Mutating a minibinder against a DUF4911 domain

How does a small helical protein hold on to a surface that is part helix and part strand? The site on this target, a DUF4911 domain-containing protein from Desulfobulbaceae, mixes hydrophobic side chains with polar and positively charged ones. A binder has to cover the former while making up for any hydrogen bonds to water that the latter give up. All structures and effects on binding described here were computed, not measured.

Target sequence: MVHDDLCEFCFRIRPERISLFRFILEGYDGLATLSTLDARKGYVKTLVPKSRVGEFLPLMASISALLKK

Starting binder, 93 residues: SRKLELIEEFRAIVEELHKRPGYEPVAEFLLQLIAEMIEALRKGDFRKLLATVKMTINFLEIPPAPYKKEAIKVLEKLKKEVEKVVGIEDENQ

This is the structural model for those sequences.
């Protein structure tokens, strides 16, 4: 049995933009699972299928201005 | 060139990141951005170079990896060098 390995990426973003980040990620079916580690500090974790990391990281760079403090 | 020297300084930081377990995908992505910077510089496409540098700084500010302060310092110097050239181009229009 084979399953897709997951890569973990942690970020610190503007706390008020966590809901925007979740909304954006949900628009890319199956790209990432978002967990909030510390809502007040803006610490979040994403789990991304290894096969989609090449799509995920450019997306993160492209939206980073919306997310950074 | 000064711009190339700064890109290579950034590359050295990314190569150190590449050695750290768990950061290989981020380091490989940053190496792709470096390749884009070098190509833009080779072509003289300074507006694309500036855009790529700004995006990379913004990416590092939602800190996907250690060494962000050192890397951002180098990229801010690069950004200033590229802005000088873009500013001259704007004045000539």
């Amino acid at each position: 049995m084979v399953h897709d390995d997951l890569c973990e990426f942690c970020f610190r973003i503007r706390p008020e933009r966590i809901s925007l980040f979740r909304f954006i990620l949900e628009g890319y079916d199956g790209l990432a699972t978002l967990s909030t580690l510390d809502a007040r500090k803006g610490y979040v974790k994403t789990l991304v299928p290894k096969s989609r990391v090449g799509e995920f990281l450019p997306l993160m760079a492209s939206i980073s201005a919306l997310l950074k403090k | 060139s000064r711009k190339l020297e700064l890109i290579e300084e950034f590359r050295a930081i990314v190569e150190e990141l590449h050695k750290r377990p768990g950061y290989e995908p981020v380091a490989e992505f940053l190496l792709q951005l470096i390749a884009e910077m070098i190509e833009a510089l080779r072509k003289g496409d300074f507006r694309k170079l500036l855009a790529t540098v700004k995006m990379t700084i913004n990416f590092l500010e939602i800190p996907p990896a250690p060494y962000k302060k050192e890397a951002i310092k180098v990229l801010e110097k690069l950004k200033k060098e590229v802005e000088k050239v873009v500013g001259i181009e704007d004045e000539n229009q």

In the starting model, P25, V26 and F29 on the binder's second helix faced target F9, L57, P58 and A61. The binder's third helix used M55, N58, F59, E61 and I62, mainly against the target stretch from M60 to K68. In the following loop, binder P64 rested on target F11.

1. Taken on its own, P64I appeared to favor binding in the prediction. The loop proline had touched only target F11. Isoleucine kept that contact, added target C10 and formed a backbone-to-backbone hydrogen bond with it. Proline has no backbone NH and restricts the chain's shape, so replacing it may have let the loop pair with the target strand. This variant became the best design so far.

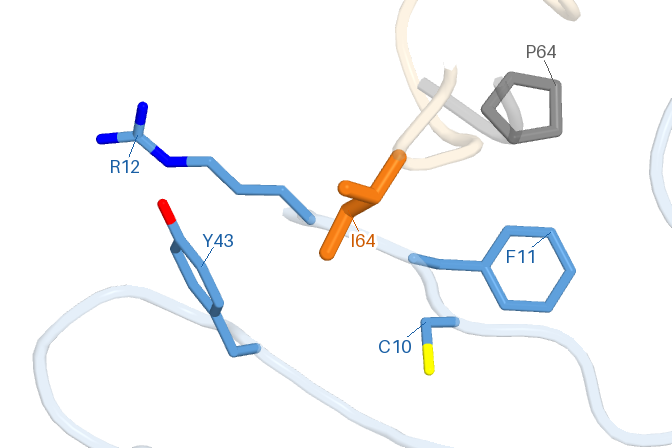
P64I by target C10, F11, R12 and Y43, with the old binder laid onto the new pose, the old side chain in gray, the new one in orange and target residues in blue. In every panel, a dashed line is a polar contact in that particular model; the text counts only contacts that most of the models share.

2. For the I64N variant, expected binding was weaker than that of the best design so far. Asparagine only grazed target C10, losing the backbone hydrogen bond and the contact with target F11, while binder I62 left target L67. An available NH was evidently not enough: this short polar side chain seemed unable to keep the loop seated. Isoleucine stayed.

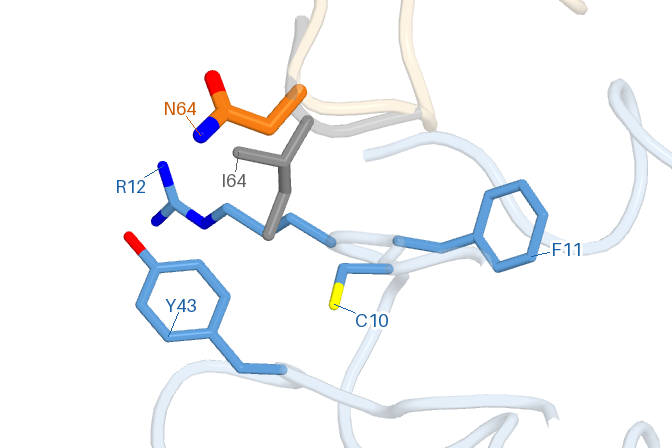
I64N by target C10, F11, R12 and Y43.

3. The M55L, I62Y, I64W variant was predicted to bind far less avidly than the best design so far, and was dropped. It could not be placed reliably on the target, so its contacts are unknown. Binder M55 had touched target A61, while I62 had nestled among target F11, I13, S64, L67 and K68 and shared a backbone hydrogen bond with R12. Large rings at 62 and 64 may have crowded the strand, but no single mutation can be blamed.

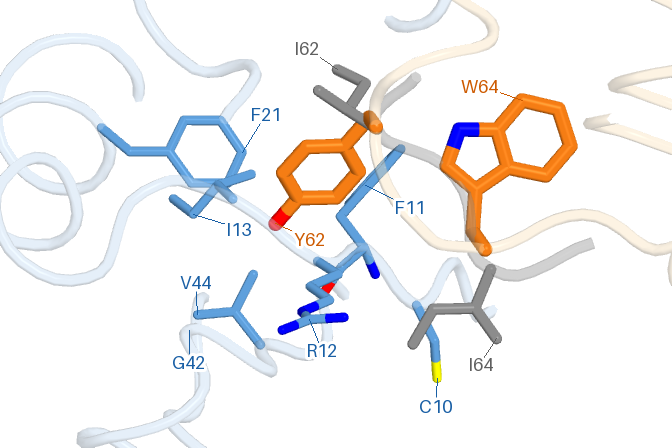
I62Y and I64W near target C10, F11, R12 and I13, with the variant laid onto the earlier design's pose.

4. Together, N58F, F59Y and I62A appeared to disfavor binding strongly in the prediction, and were discarded. Again no trustworthy complex emerged. Binder N58 had hydrogen-bonded to target K68, which a phenylalanine side chain cannot do, and F59 had lain against target M60 and A61. Alanine would also leave most of the space held by binder I62 empty. Any of these changes could have contributed.

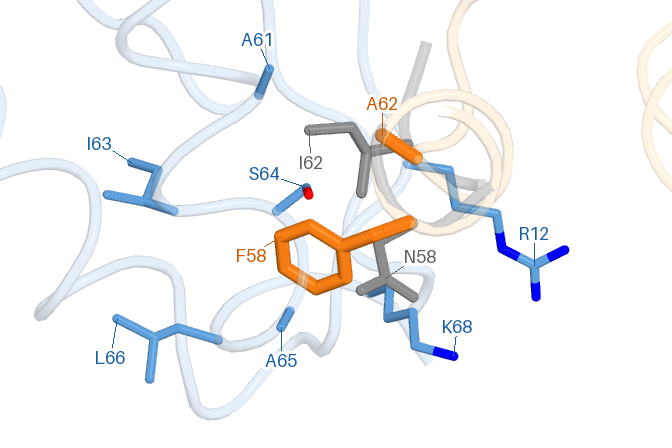
N58F and I62A near target R12, S64, A65 and K68, with the variant laid onto the earlier design's pose.

5. With V26L, F29I and F59L, expected binding was far weaker than that of the best design so far, which was retained. The binding arrangement was too uncertain to interpret. Binder V26 had touched target F9, and the phenylalanines had covered the target helix from L57 to A61. All the replacements were hydrophobic, suggesting that size and shape mattered as well as greasiness.

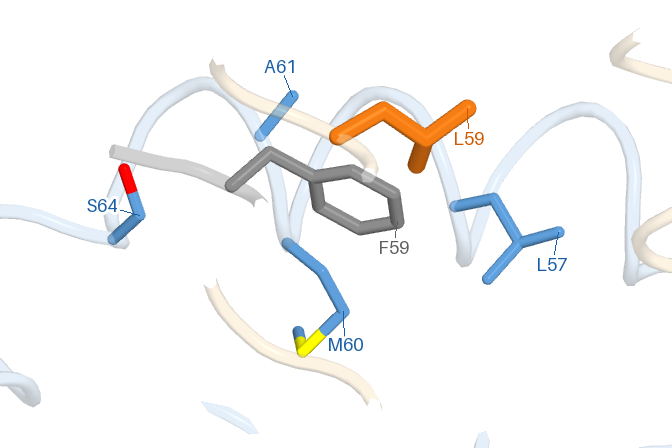
F59L by target L57, M60, A61 and S64.

6. The V26M, P63L, V85E variant was predicted to bind more avidly than the best design so far, and took its place. The longer methionine kept target F9 and also reached L57, linking strand and helix. Leucine touched target F11, as proline had, and E85 on the binder's fourth helix made no lasting target contact. Binder I64 gained target R12, while P25 drew back from target F9 and E61 stopped packing against target K68 but kept their salt bridge. Methionine's reach and a less constrained loop are both plausible explanations, and this variant could not separate them.

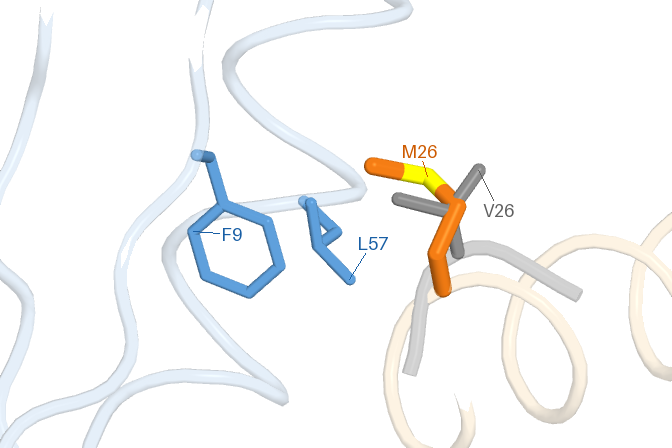
V26M by target F9 and L57.

7. As a set, P25E, L31F and I64Q appeared binding-neutral in the prediction, and were not kept. Glutamate settled against target C7 and V53, which proline had only brushed, and binder position 31 still had no consistent target contact. Glutamine preserved the backbone bond to target C10 and the packing on C10 and F11, trading R12 for Y43. Its extra length may explain why it held contacts that asparagine had lost, although the accompanying mutations could have masked a cost.

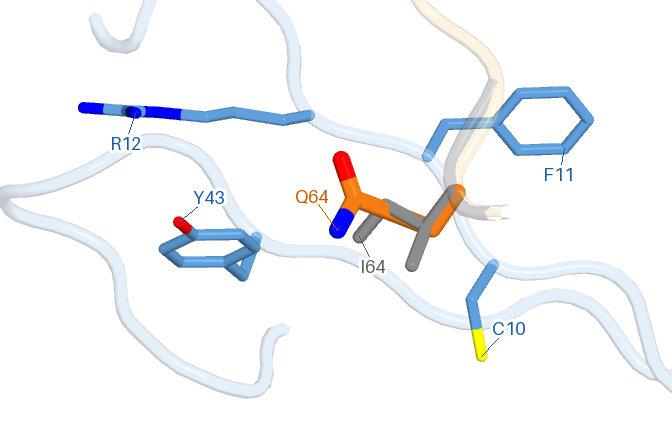
I64Q by target C10, F11, R12 and Y43.

8. For F29E, M55Q and E61Q, expected binding was weaker than that of the best design so far, which stayed. E29 kept target L57 and P58 but lost A61, which Q55 still touched. Q61 lay against target K68 but, being uncharged, gave up the salt bridge. Binder M26 also left target L57, and the hydrogen bonds from binder N58 to target K68 and binder I64 to target C10 disappeared. Placing a charge on a hydrophobic patch was one possible cause among several.

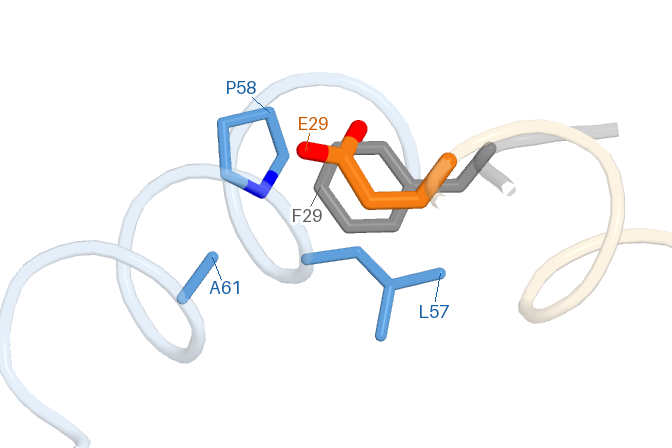
F29E by target L57, P58 and A61.

9. The F29I variant was predicted to bind far less avidly than the best design so far, and was rejected. Isoleucine touched target L57 and P58 but not A61. Binder M26 lost target L57, while binder E61 gained packing on target K68. A short, branched side chain probably could not replace the broad face of the ring, though the contacts hardly explain so large a drop. This mutation alone might have accounted for the result of variant 5.

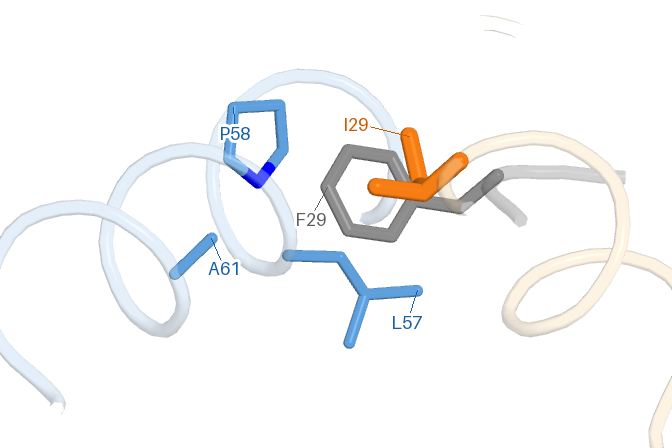
F29I by target L57, P58 and A61.

10. By itself, N58D appeared binding-neutral in the model. Aspartate, almost the same shape as asparagine, kept the packing on target S64, A65 and K68 and turned the hydrogen bond with K68 into a salt bridge. The added attraction may have been offset by the cost of stripping water from a charge, or by repulsion from binder E61. Asparagine was retained.

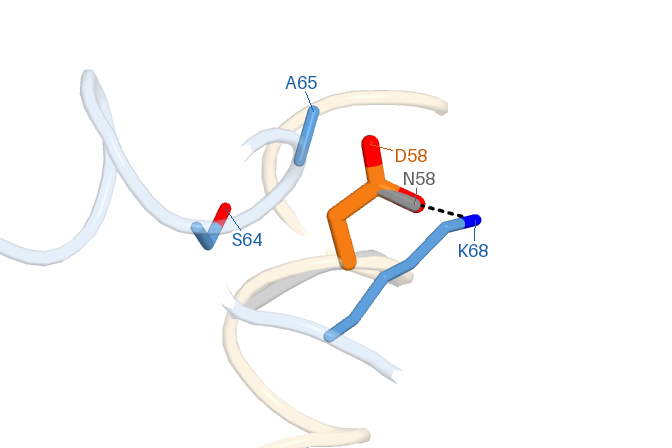
N58D by target S64, A65 and K68.

11. For the F29H variant, expected binding was weaker than that of the best design so far. Like glutamate and isoleucine before it, histidine held target L57 and P58 but lost A61. Its ring is smaller and more polar than phenylalanine's and probably covered this nonpolar stretch less well, so aromatic character alone did not seem sufficient. Phenylalanine stayed.

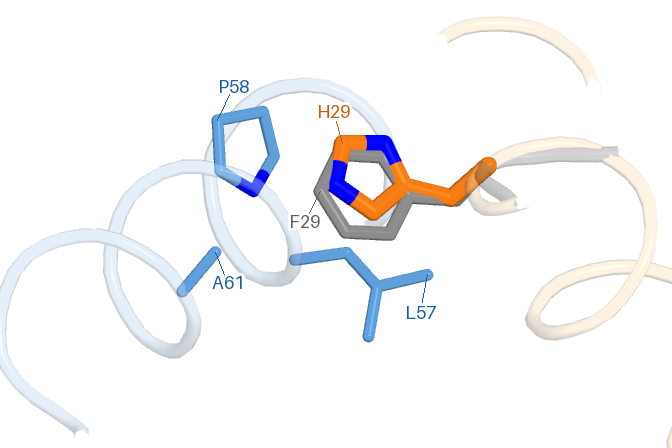
F29H by target L57, P58 and A61.

12. The F59M, I62Q, I64M variant was predicted to bind far less avidly than the best design so far, and was set aside. M59 kept only target A61, losing M60 and the backbone hydrogen bond to S64. Q62 gained a hydrogen bond to the backbone of target S64 but left F11. M64 lost target R12, and binder N58 lost its packing on target A65 and K68. The backbone bonds to target C10 and R12 survived, suggesting that strand pairing could not make up for thinner side-chain packing.

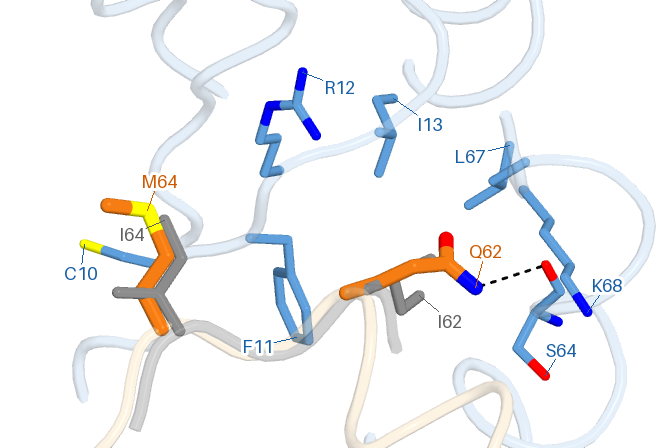
I62Q and I64M by target C10, F11, R12, I13, S64, L67 and K68.

13. Taken alone, I62M appeared binding-neutral in the prediction. Methionine preserved all of isoleucine's contacts, including the backbone bond to target R12, and extended to target M60. Binder E61 gained packing on target K68, while binder N58 lost its hydrogen bond to that lysine. The pocket seemed to accept a flexible hydrophobic side chain without rewarding the extra reach, and isoleucine was kept.

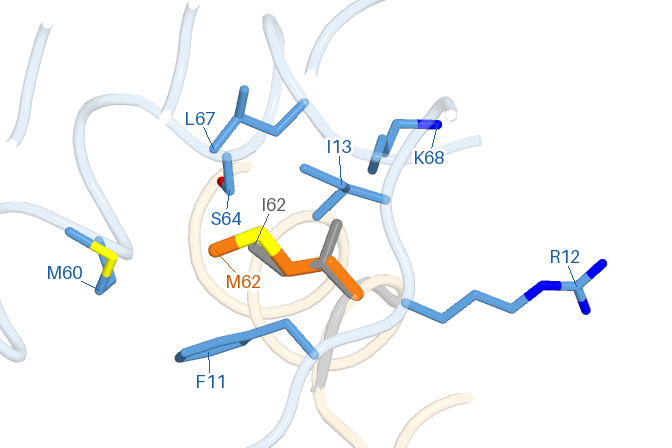
I62M by target F11, R12, I13, M60, S64, L67 and K68.

14. With M26E, N58E and E61Q, expected binding was on par with that of the best design so far, which remained in place. E26 kept target F9 but lost L57. E58 lost target S64 and the hydrogen bond to K68, and Q61 only skimmed target R12 and K68, without a salt bridge. Meanwhile, binder P25 picked up target F9 and binder F59 picked up target L57, perhaps compensating. Neither the methionine nor the polar bonds to K68 looked indispensable in this combination.

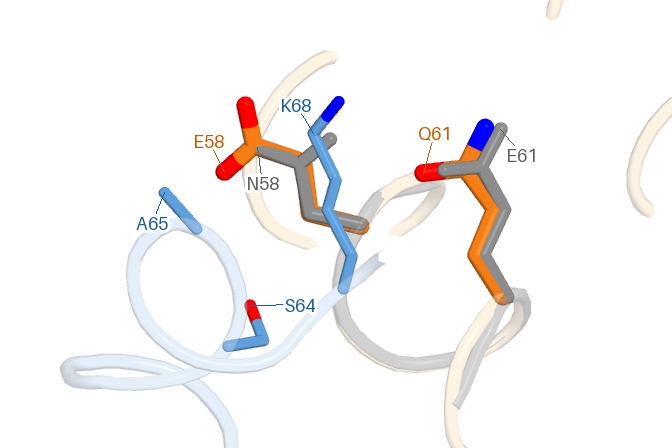
N58E and E61Q by target S64, A65 and K68.

15. The F29Y variant was predicted to bind about as well as the best design so far. Tyrosine kept target L57, P58 and A61, the last of which every other modelled replacement contact at this position had missed. The six-membered ring therefore seemed to be the useful feature, with the hydroxyl tolerated but adding nothing evident. Phenylalanine was carried forward.

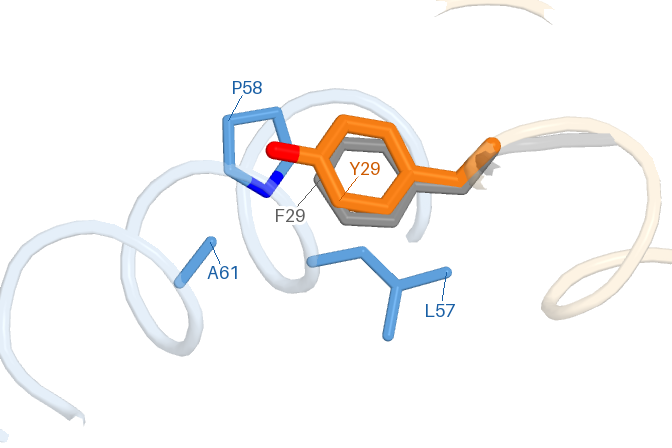
F29Y by target L57, P58 and A61.

16. In combination, N58Q, L63F and I64V appeared to disfavor binding strongly in the prediction, and were discarded. Q58 touched only target K68, without a hydrogen bond. F63 spread from target F11 onto F9, and V64 kept the backbone bond to C10 while swapping R12 for Y43. Binder M26 lost both target F9 and L57, and binder F59 gained L57 but lost its backbone bond to target S64. The new ring may have displaced the methionine from F9, though its effect was not isolated.

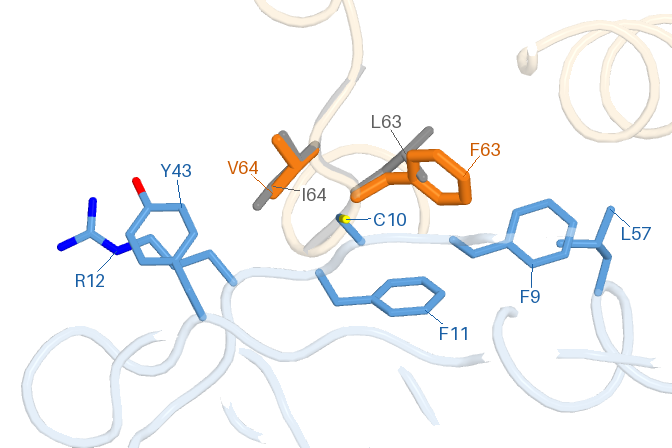
L63F and I64V by target F9, C10, F11, R12, Y43 and L57.

17. For the F59Y variant, expected binding was weaker than that of the best design so far. Tyrosine kept target M60 and A61 and the backbone bond to S64, but binder M26 lost target L57. The hydroxyl tolerated at position 29 may here have been buried without a partner or have nudged a neighbor, a cost the contacts only hint at. Phenylalanine stayed.

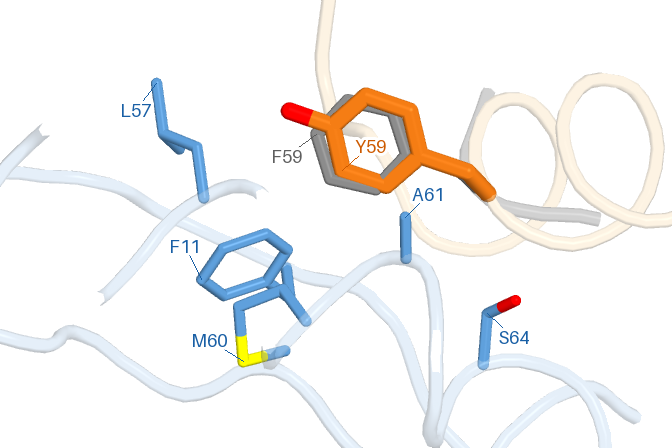
F59Y by target F11, L57, M60, A61 and S64.

The best design overall was variant 6, carrying V26M, P63L, P64I and V85E. Its interface was modelled with confidence, and its predicted binding was far better than that of the starting binder.

Final sequence: SRKLELIEEFRAIVEELHKRPGYEPMAEFLLQLIAEMIEALRKGDFRKLLATVKMTINFLEILIAPYKKEAIKVLEKLKKEVEKEVGIEDENQ

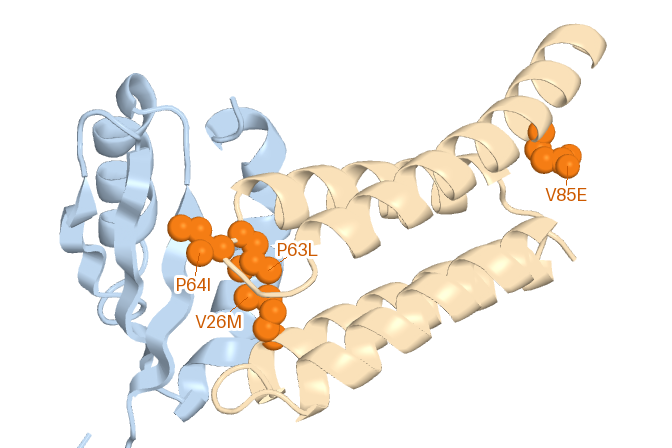
The final complex, with the target in pale blue, the binder in pale orange and side chains that differ from the start as orange spheres.

For this target, the predictions favored a binder that combined hydrophobic packing on the helix with backbone pairing to the strand. Binder position 29 did best with phenylalanine or tyrosine across target L57, P58 and A61, and position 59 with phenylalanine against target M60 and A61. Position 62 suited isoleucine or methionine, filling the pocket by target F11, I13 and L67 while its backbone bonded to R12. Position 64 needed a residue able to pack on target F11 and maintain the backbone bond to C10, with isoleucine the best-supported choice and glutamine tolerated in one combination.

Methionine at binder position 26 and leucine at 63 were favored only as part of a group. Near target K68, binder position 58 accepted asparagine or aspartate, and the salt bridge from binder E61 appeared optional in at least one setting. The predictions argued against proline or asparagine at 64, isoleucine or histidine at 29 and tyrosine at 59, and they advised caution in reshaping several core side chains at once.